Q: What is the target?

A: It is a bacterial copper chaperone, or possibly one domain of it.

Q: Where is the site?

A: It spans helical residues Leu49, Asp50 and Val53, strand residues Met1, Val3, Ile5 and Arg64 through Ile69, and loop residues Phe47 and Ala63. Every structure and binding effect here comes from computation, not measurement.

Q: The target sequence is: MKVKIKVPDMHCDHCKMTLEQSVGSLEGVSSVTVDLDARVVEADGEFELDDVVSAITNSGYSAREILDIQ

The starting antibody Fv, numbered sequentially along each chain, is: VH: EVQLVESGGGLVQPGGSLRLSCVASGLTSRLLPMSWVRQAPGKGLEWVSAIVGPGGTTYYSDSVKGRFTISRDSSMNTLYLQMDSLRVEDTAVYFCARSNTIVVGGEFPGPGELDYWGQGTLVTVSS VL: QSVVTQPPSVSAAPGQKVTISCSGGSFATDDSDFSWYQQLPGTAPKLLIYDNIQRFSGIPDRFSGSKSGTSATLDITGLQTGDEADYYCGTDDGSRKRAVFGGGTKLTVL

A model of the two together, with the target as the first chain:
């Protein structure tokens, strides 16, 4: 599964690094890509959507919408 | 790929009841709202109902409130619409649709992000 | 009759531009968001624009949305015969409790 999630309150390189680490540490996530300009977190692997959303929200950021699912 | 398939439509007399089902394949989650939207023959779209968030908060249009009940099963792959006290004006093709908006609480996100739709099931209410 | 109004029909030749309006009337507020859907004959609706201006994945940039107050506009440039369809706007009541679709606009490409 590959999912793109809009995270509109992600503004800086520290935000990007935090989200890469938090989402990337989840069981089943093979890779994570954060596009700071687009405000998008992309996760690839075998995971539950709820776990990725929780990792984002527990880091202090908002998961707003799904932009793409594969 | 996300796919939605409605079923349960048919011919029913006024005052009768019918239960619609919508089976989802692909990604299912309580975080993504689900809606019913109907379209009477030759007419426009009418939003009917939504179920939102992990707690399953429900919303209804004024035209169906008190007569229709939206629900989903525990696996979250099937959405239902229980339709009671049916009227001739309820005759329509009924679509289920999914929102791309992530909702953690129960806040209604509006009609604006229905990214996947089924092909619809016809309900005819006629005496 | 929807309380959210759209012109019943619009038409233009291939390659031209059309504008479809959506008036929220008393239903929408300044906080309401607008979306646009295309419905080809005999098919389910397809999301074009959400959050007033955002194109959904795979929608070409000749489709664009805008919002002014409680009204919204869909612009379609470079019209193609395949664009002939019904177009619906959708909005909420600002309190996030109800949703309404506009009455729909039939686009004819002549």
């Amino acid at each position: 599964m590959k999912v793109k999630i809009k995270v509109p309150d992600m503004h800086c390189d520290h935000c990007k690094m935090t989200l890469e680490q938090s989402v990337g540490s989840l069981e089943g996530v093979s890779s994570v890509t954060v596009d700071l300009d687009a405000r998008v977190v992309e996760a690839d692997g075998e995971f539950e959507l709820d776990d990725v959303v929780s990792a984002i929200t527990n880091s202090g950021y908002s998961a707003r919408e799904i932009l793409d699912i594969q | 790929e996300v796919q939605l398939v409605e079923s349960g439509g048919g011919l029913v007399q006024p005052g009768g009841s019918l239960r619609l089902s919508c089976v989802a394949s692909g990604l299912t989650s309580r975080l993504l709202p689900m809606s019913w939207v109907r379209q009477a023959p030759g007419k426009g779209l009418e939003w009917v109902s939504a179920i939102v968030g992990p707690g399953g908060t429900t919303y209804y249009s004024d035209s169906v409130k008190g007569r229709f009940t939206i629900s989903r099963d525990s696996s979250m792959n099937t959405l239902y619409l229980q339709m009671d006290s049916l009227r001739v004006e309820d005759t329509a093709v009924y679509f289920c649709a999914r929102s791309n908006t992530i909702v953690v609480g129960g806040e209604f996100p509006g009609p604006g992000e229905l990214d996947y739709w089924g092909q619809g099931t016809l309900v005819t209410v006629s005496s | 009759q929807s309380v959210v109004t759209q012109p019943p029909s619009v038409s233009a030749a291939p390659g031209q531009k059309v504008t479809i309006s959506c008036s929220g009337g008393s239903f929408a507020t300044d906080d309401s968001d607008f979306s646009w859907y295309q419905q080809l004959p005999g098919t389910a609706p397809k999301l074009l624009i959400y959050d007033n201006i955002q194109r959904f994945s795979g929608i070409p940039d000749r489709f664009s949305g805008s919002k002014s107050g409680t009204s919204a506009t869909l612009d379609i440039t470079g019209l193609q015969t395949g664009d002939e369809a019904d177009y619906y706007c959708g909005t909420d009541d600002g309190s996030r409790k109800r949703a309404v679709f506009g009455g729909g606009t039939k686009l004819t490409v002549l």

What does heavy L31G do in the first trial?

A: It ranks worse. Heavy Leu31, in CDR-H1, rests against target Asp50 and Val53. Glycine has no side chain to cover that helix surface and makes the loop more flexible, either of which may explain why the variant has no reliable placement.

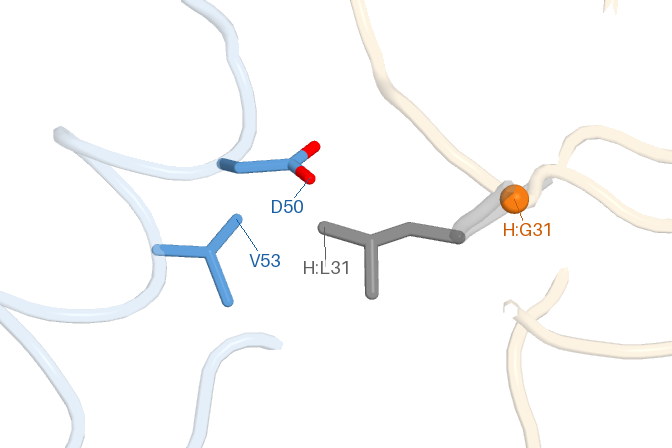
Heavy L31G is overlaid on the earlier pose near target Asp50 and Val53, with the old side chain gray, the new one orange and the target blue. The close-ups each come from a single predicted structure, whose polar contacts are dashed; the text counts only contacts that most of the models share.

Q: What about heavy L31Y with heavy I102E?

A: The pair ranks far worse, and its binding mode is uncertain. Heavy Ile102, in CDR-H3, lies against target Val53 and Ala63 through Ile66, with a backbone hydrogen bond to Arg64. Glutamate would bring charge into this partly hydrophobic spot, and tyrosine may be too bulky in place of Leu31, but their effects cannot be separated.

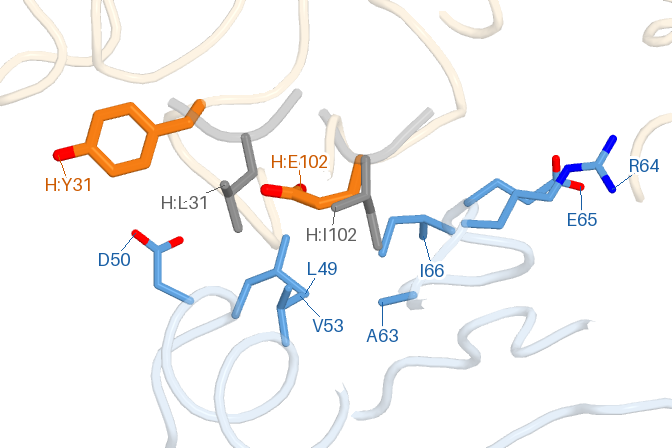
Heavy L31Y and I102E are overlaid on the earlier pose beside target Asp50, Val53 and Ala63 through Ile66.

Q: And heavy I102N alone?

A: It is expected to hurt greatly, and no dependable pose emerges. Asparagine is near isoleucine in size and could make the same backbone bond, so the likely problem is a polar amide replacing hydrocarbon against target Val53 and Ile66.

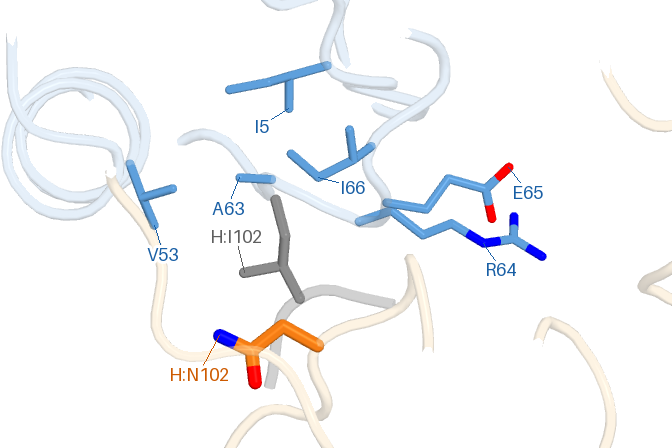
Heavy I102N is overlaid on the earlier pose near target Val53, Arg64 and Ile66.

Q: How does heavy T101S fare?

A: It ranks about the same and is not kept. Threonine and serine both merely graze target Arg64 and Glu65, so the extra methyl seems to contribute little.

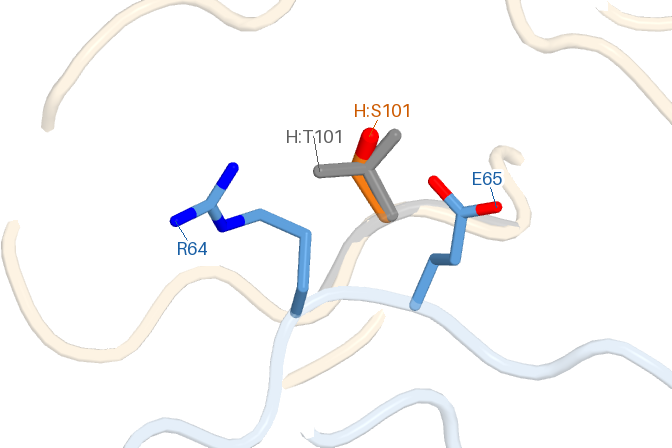
Heavy T101S is shown beside target Arg64 and Glu65.

Q: The next trial combines heavy L27F, L32K, R98H and I102N. What happens?

A: The predicted effect is strongly negative, with no trustworthy placement. In the working design, heavy Leu27 covers target Met1 and Ile69, heavy Leu32 meets Leu49 and Ile66, and heavy Arg98 only brushes Ile69. Lysine seems ill suited to Leu32's greasy surroundings, but I102N is already damaging alone, so the other changes cannot be judged.

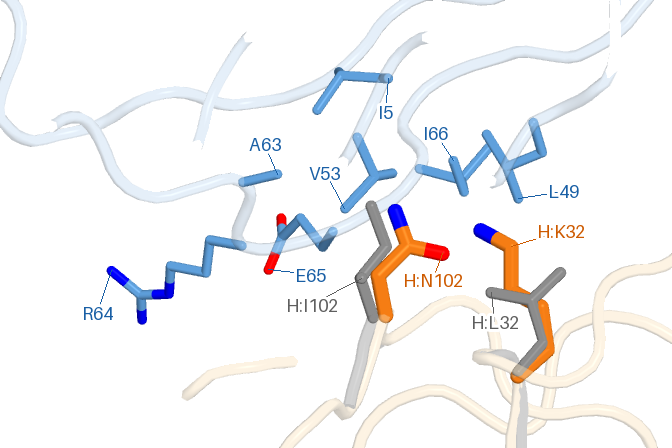
Heavy I102N and L32K are overlaid on the earlier pose near target Leu49, Val53 and Ile66.

Q: What does light S32T do?

A: It ranks better and enters the working design. Neither serine nor threonine at this CDR-L1 position touches the target consistently, so the contacts do not explain the gain.

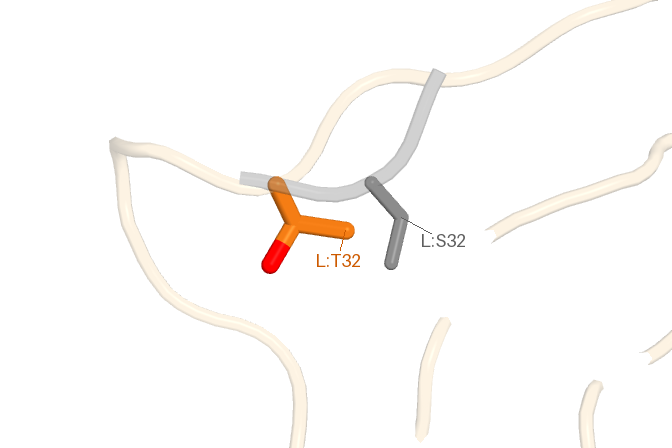
Light S32T is shown with no target residue close enough to draw.

Q: What about heavy T57N, T101I and P109E with light D33E?

A: This set is far inferior by the score. Of the original residues, only heavy Thr101 reaches the target, lightly, at Arg64 and Glu65. The variant has no reliable pose, and the old contacts offer no clear reason.

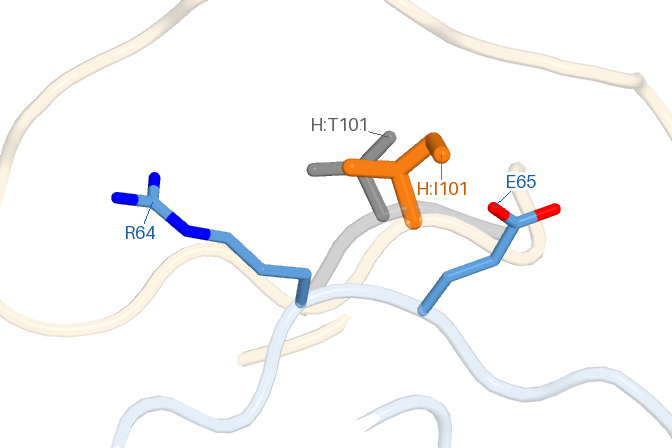
Heavy T101I is shown near target Arg64 and Glu65.

Q: And heavy P109S with heavy D115N?

A: The predicted effect is positive, and both are carried forward. Neither CDR-H3 position holds a steady target contact before or after, but heavy Asn100 regains packing against target Ile66. Removing a proline and a negative charge may let the loop settle differently, though neither change is tested alone.

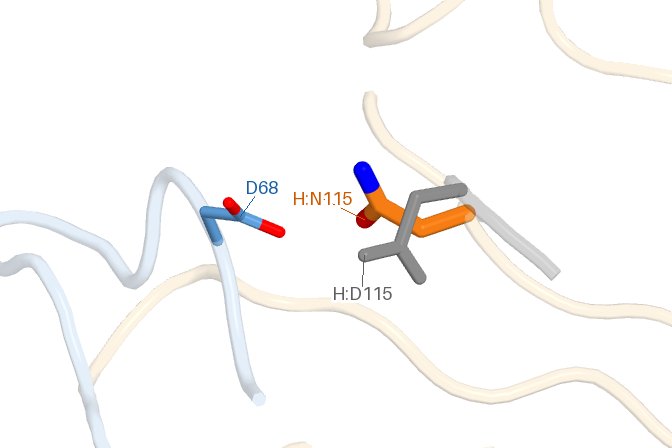
Heavy D115N is shown with target Asp68.

Q: How do heavy L27A, L32Y and I102V fare with light Y50R?

A: They rank far worse, leaving the pose unresolved. Alanine shortens heavy Leu27, which now touches target Met1, Leu49 and Ile69, and valine trims heavy Ile102. Tyrosine could crowd heavy Leu32's place by Leu49 and Ile66. Light Tyr50, a framework residue that packs against and hydrogen-bonds to target Glu65, loses its ring. Any of these could contribute.

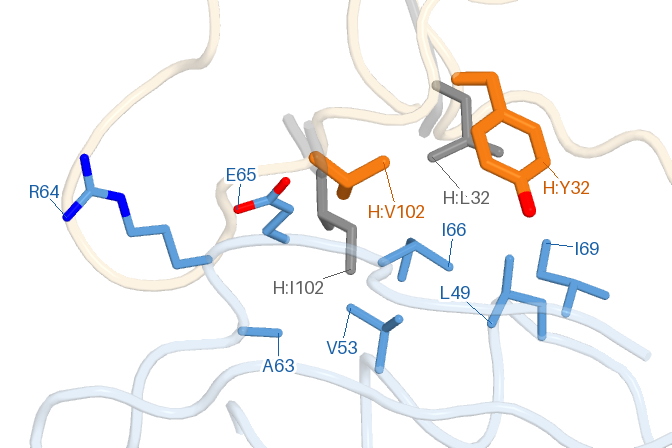
Heavy I102V and L32Y are shown near target Leu49, Val53 and Ile66.

Q: What about heavy S29R, L31K and N100L with light Y50H?

A: Together they are expected to hurt badly, and the placement is uncertain. Heavy Ser29 hydrogen-bonds to target Asp50, heavy Asn100 packs against Ile66 and pairs with its backbone, and heavy Leu31 and light Tyr50 hold the contacts already described. Positive charges near Asp50 look complementary, but may not make up for the lost fit. No single cause is isolated.

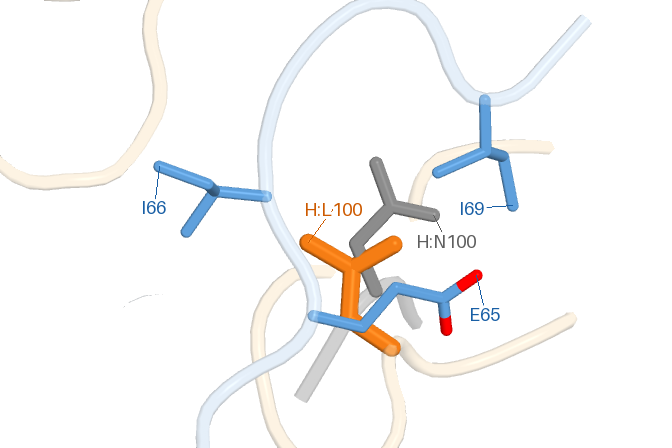
Heavy N100L is shown near target Glu65, Ile66 and Ile69.

Q: What follows from heavy S29L, T101V and V104F with light D51S?

A: The design ranks much worse and lacks a credible pose. Leucine cannot make heavy Ser29's side-chain hydrogen bond to target Asp50. Serine removes light Asp51's salt bridge to Arg64, though also its like-charge approach to Glu65. Heavy Thr101 and Val104 touch the target only lightly, and phenylalanine might crowd Val53. The individual effects remain unknown.

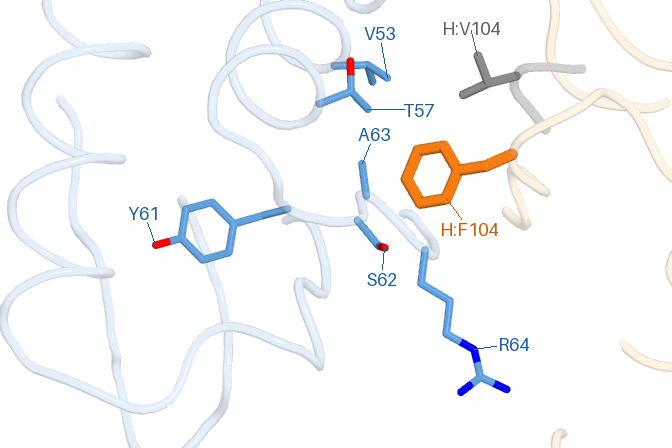
Heavy V104F is overlaid on the earlier pose near target Val53, Thr57 and Ala63.

Q: What does heavy E113R do?

A: It is superior by the score and joins the working design. Heavy Glu113, in CDR-H3, sits near the like-charged target Glu65, whereas arginine forms a salt bridge with it. That plausibly helps in this setting, although the arginine also approaches positive target Arg64, and light Tyr50 stops packing against Glu65.

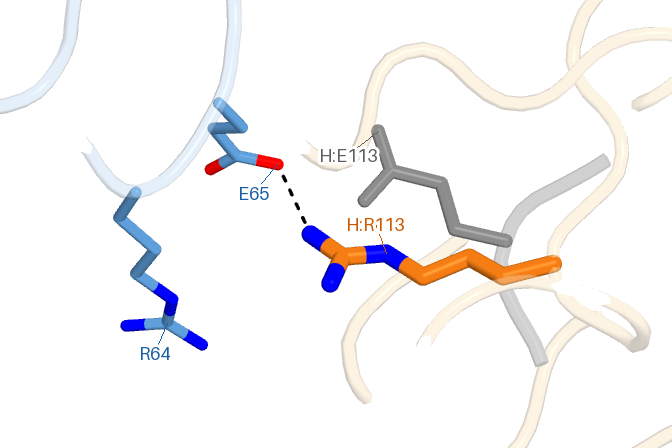
Heavy E113R is shown beside target Arg64 and Glu65.

Q: And heavy T101I by itself?

A: The predicted effect is neutral, so threonine stays. Isoleucine packs against target Glu65, where threonine only skims it and Arg64, yet the added contact brings no gain. With the serine result, this suggests a tolerant position.

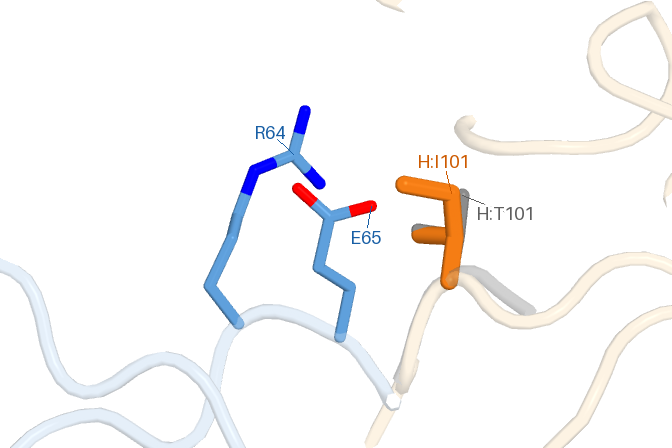
Heavy T101I is shown with target Arg64 and Glu65.

Q: How about heavy R30D, G55R, V104T and F108R?

A: The combination is expected to help, and all are carried forward. Heavy position 30 gives up a salt bridge to target Asp50, position 104 still just brushes Val53, and positions 55 and 108 make no lasting contact.

Elsewhere, heavy Leu27 gains packing against target Val3, heavy Asn100 gains a hydrogen bond to the Ile66 backbone, and light Ser57 gains one to Asp68. Light Asp51 loses its salt bridge to Arg64. A small shift in seating may explain the gain, but no one change can be credited.

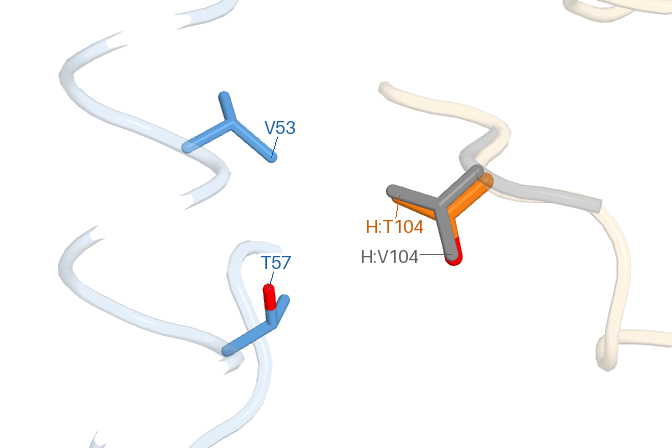
Heavy V104T is shown near target Val53 and Thr57.

Q: What happens with the reversal, heavy R113E?

A: The ranking is essentially unchanged, and arginine stays. The salt bridge to target Glu65 gives way to a like-charge pairing at no evident cost. Arginine's earlier advantage therefore seems to depend on the surrounding design.

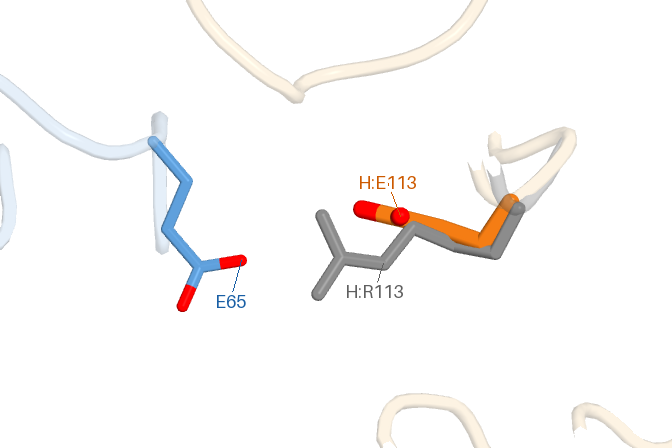
Heavy R113E is shown beside target Glu65.

Q: Which design is best overall?

A: It carries light S32T and heavy R30D, G55R, V104T, F108R, P109S, E113R and D115N. It ranks far better than the start, and its predicted interface is confident.

Its sequence is: VH: EVQLVESGGGLVQPGGSLRLSCVASGLTSDLLPMSWVRQAPGKGLEWVSAIVGPRGTTYYSDSVKGRFTISRDSSMNTLYLQMDSLRVEDTAVYFCARSNTIVTGGERSGPGRLNYWGQGTLVTVSS VL: QSVVTQPPSVSAAPGQKVTISCSGGSFATDDTDFSWYQQLPGTAPKLLIYDNIQRFSGIPDRFSGSKSGTSATLDITGLQTGDEADYYCGTDDGSRKRAVFGGGTKLTVL

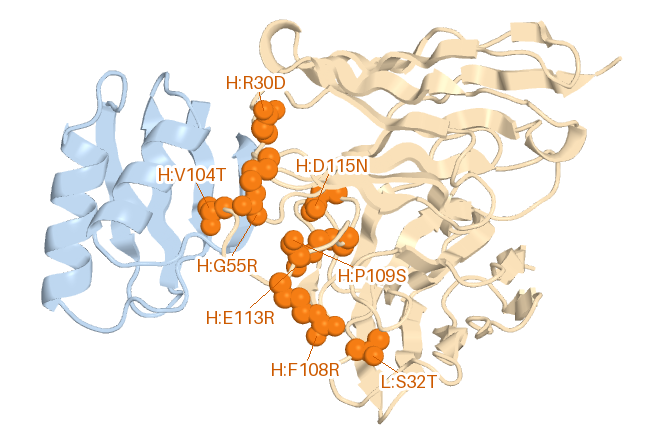
The final complex shows the target in pale blue and the binder in pale orange, with side chains that differ from the start as orange spheres.

Q: What does this target want from a binder?

A: The predictions favor aliphatic side chains over its hydrophobic surface. The clearest cases are heavy Ile102, against target Val53, Ala63 and Ile66, and heavy Leu31, against Asp50 and Val53. Heavy Leu27 and Leu32 extend that cover over target Met1, Val3, Leu49, Ile66 and Ile69, though neither is tested alone.

The favored design also has heavy Asn100 and Ile102 pairing with the target backbone at Ile66 and Arg64. Small hydroxyl side chains, heavy Ser29 and light Ser57, hydrogen-bond to target Asp50 and Asp68. Salt bridges appear more negotiable: arginine at heavy 113 suits target Glu65 but is not always needed. Heavy 101 accepts serine, threonine or isoleucine.

The predictions argue against a polar residue at heavy 102, glycine at heavy 31, and replacing several of these central contacts at once. They favor keeping that core intact and varying the loops around it.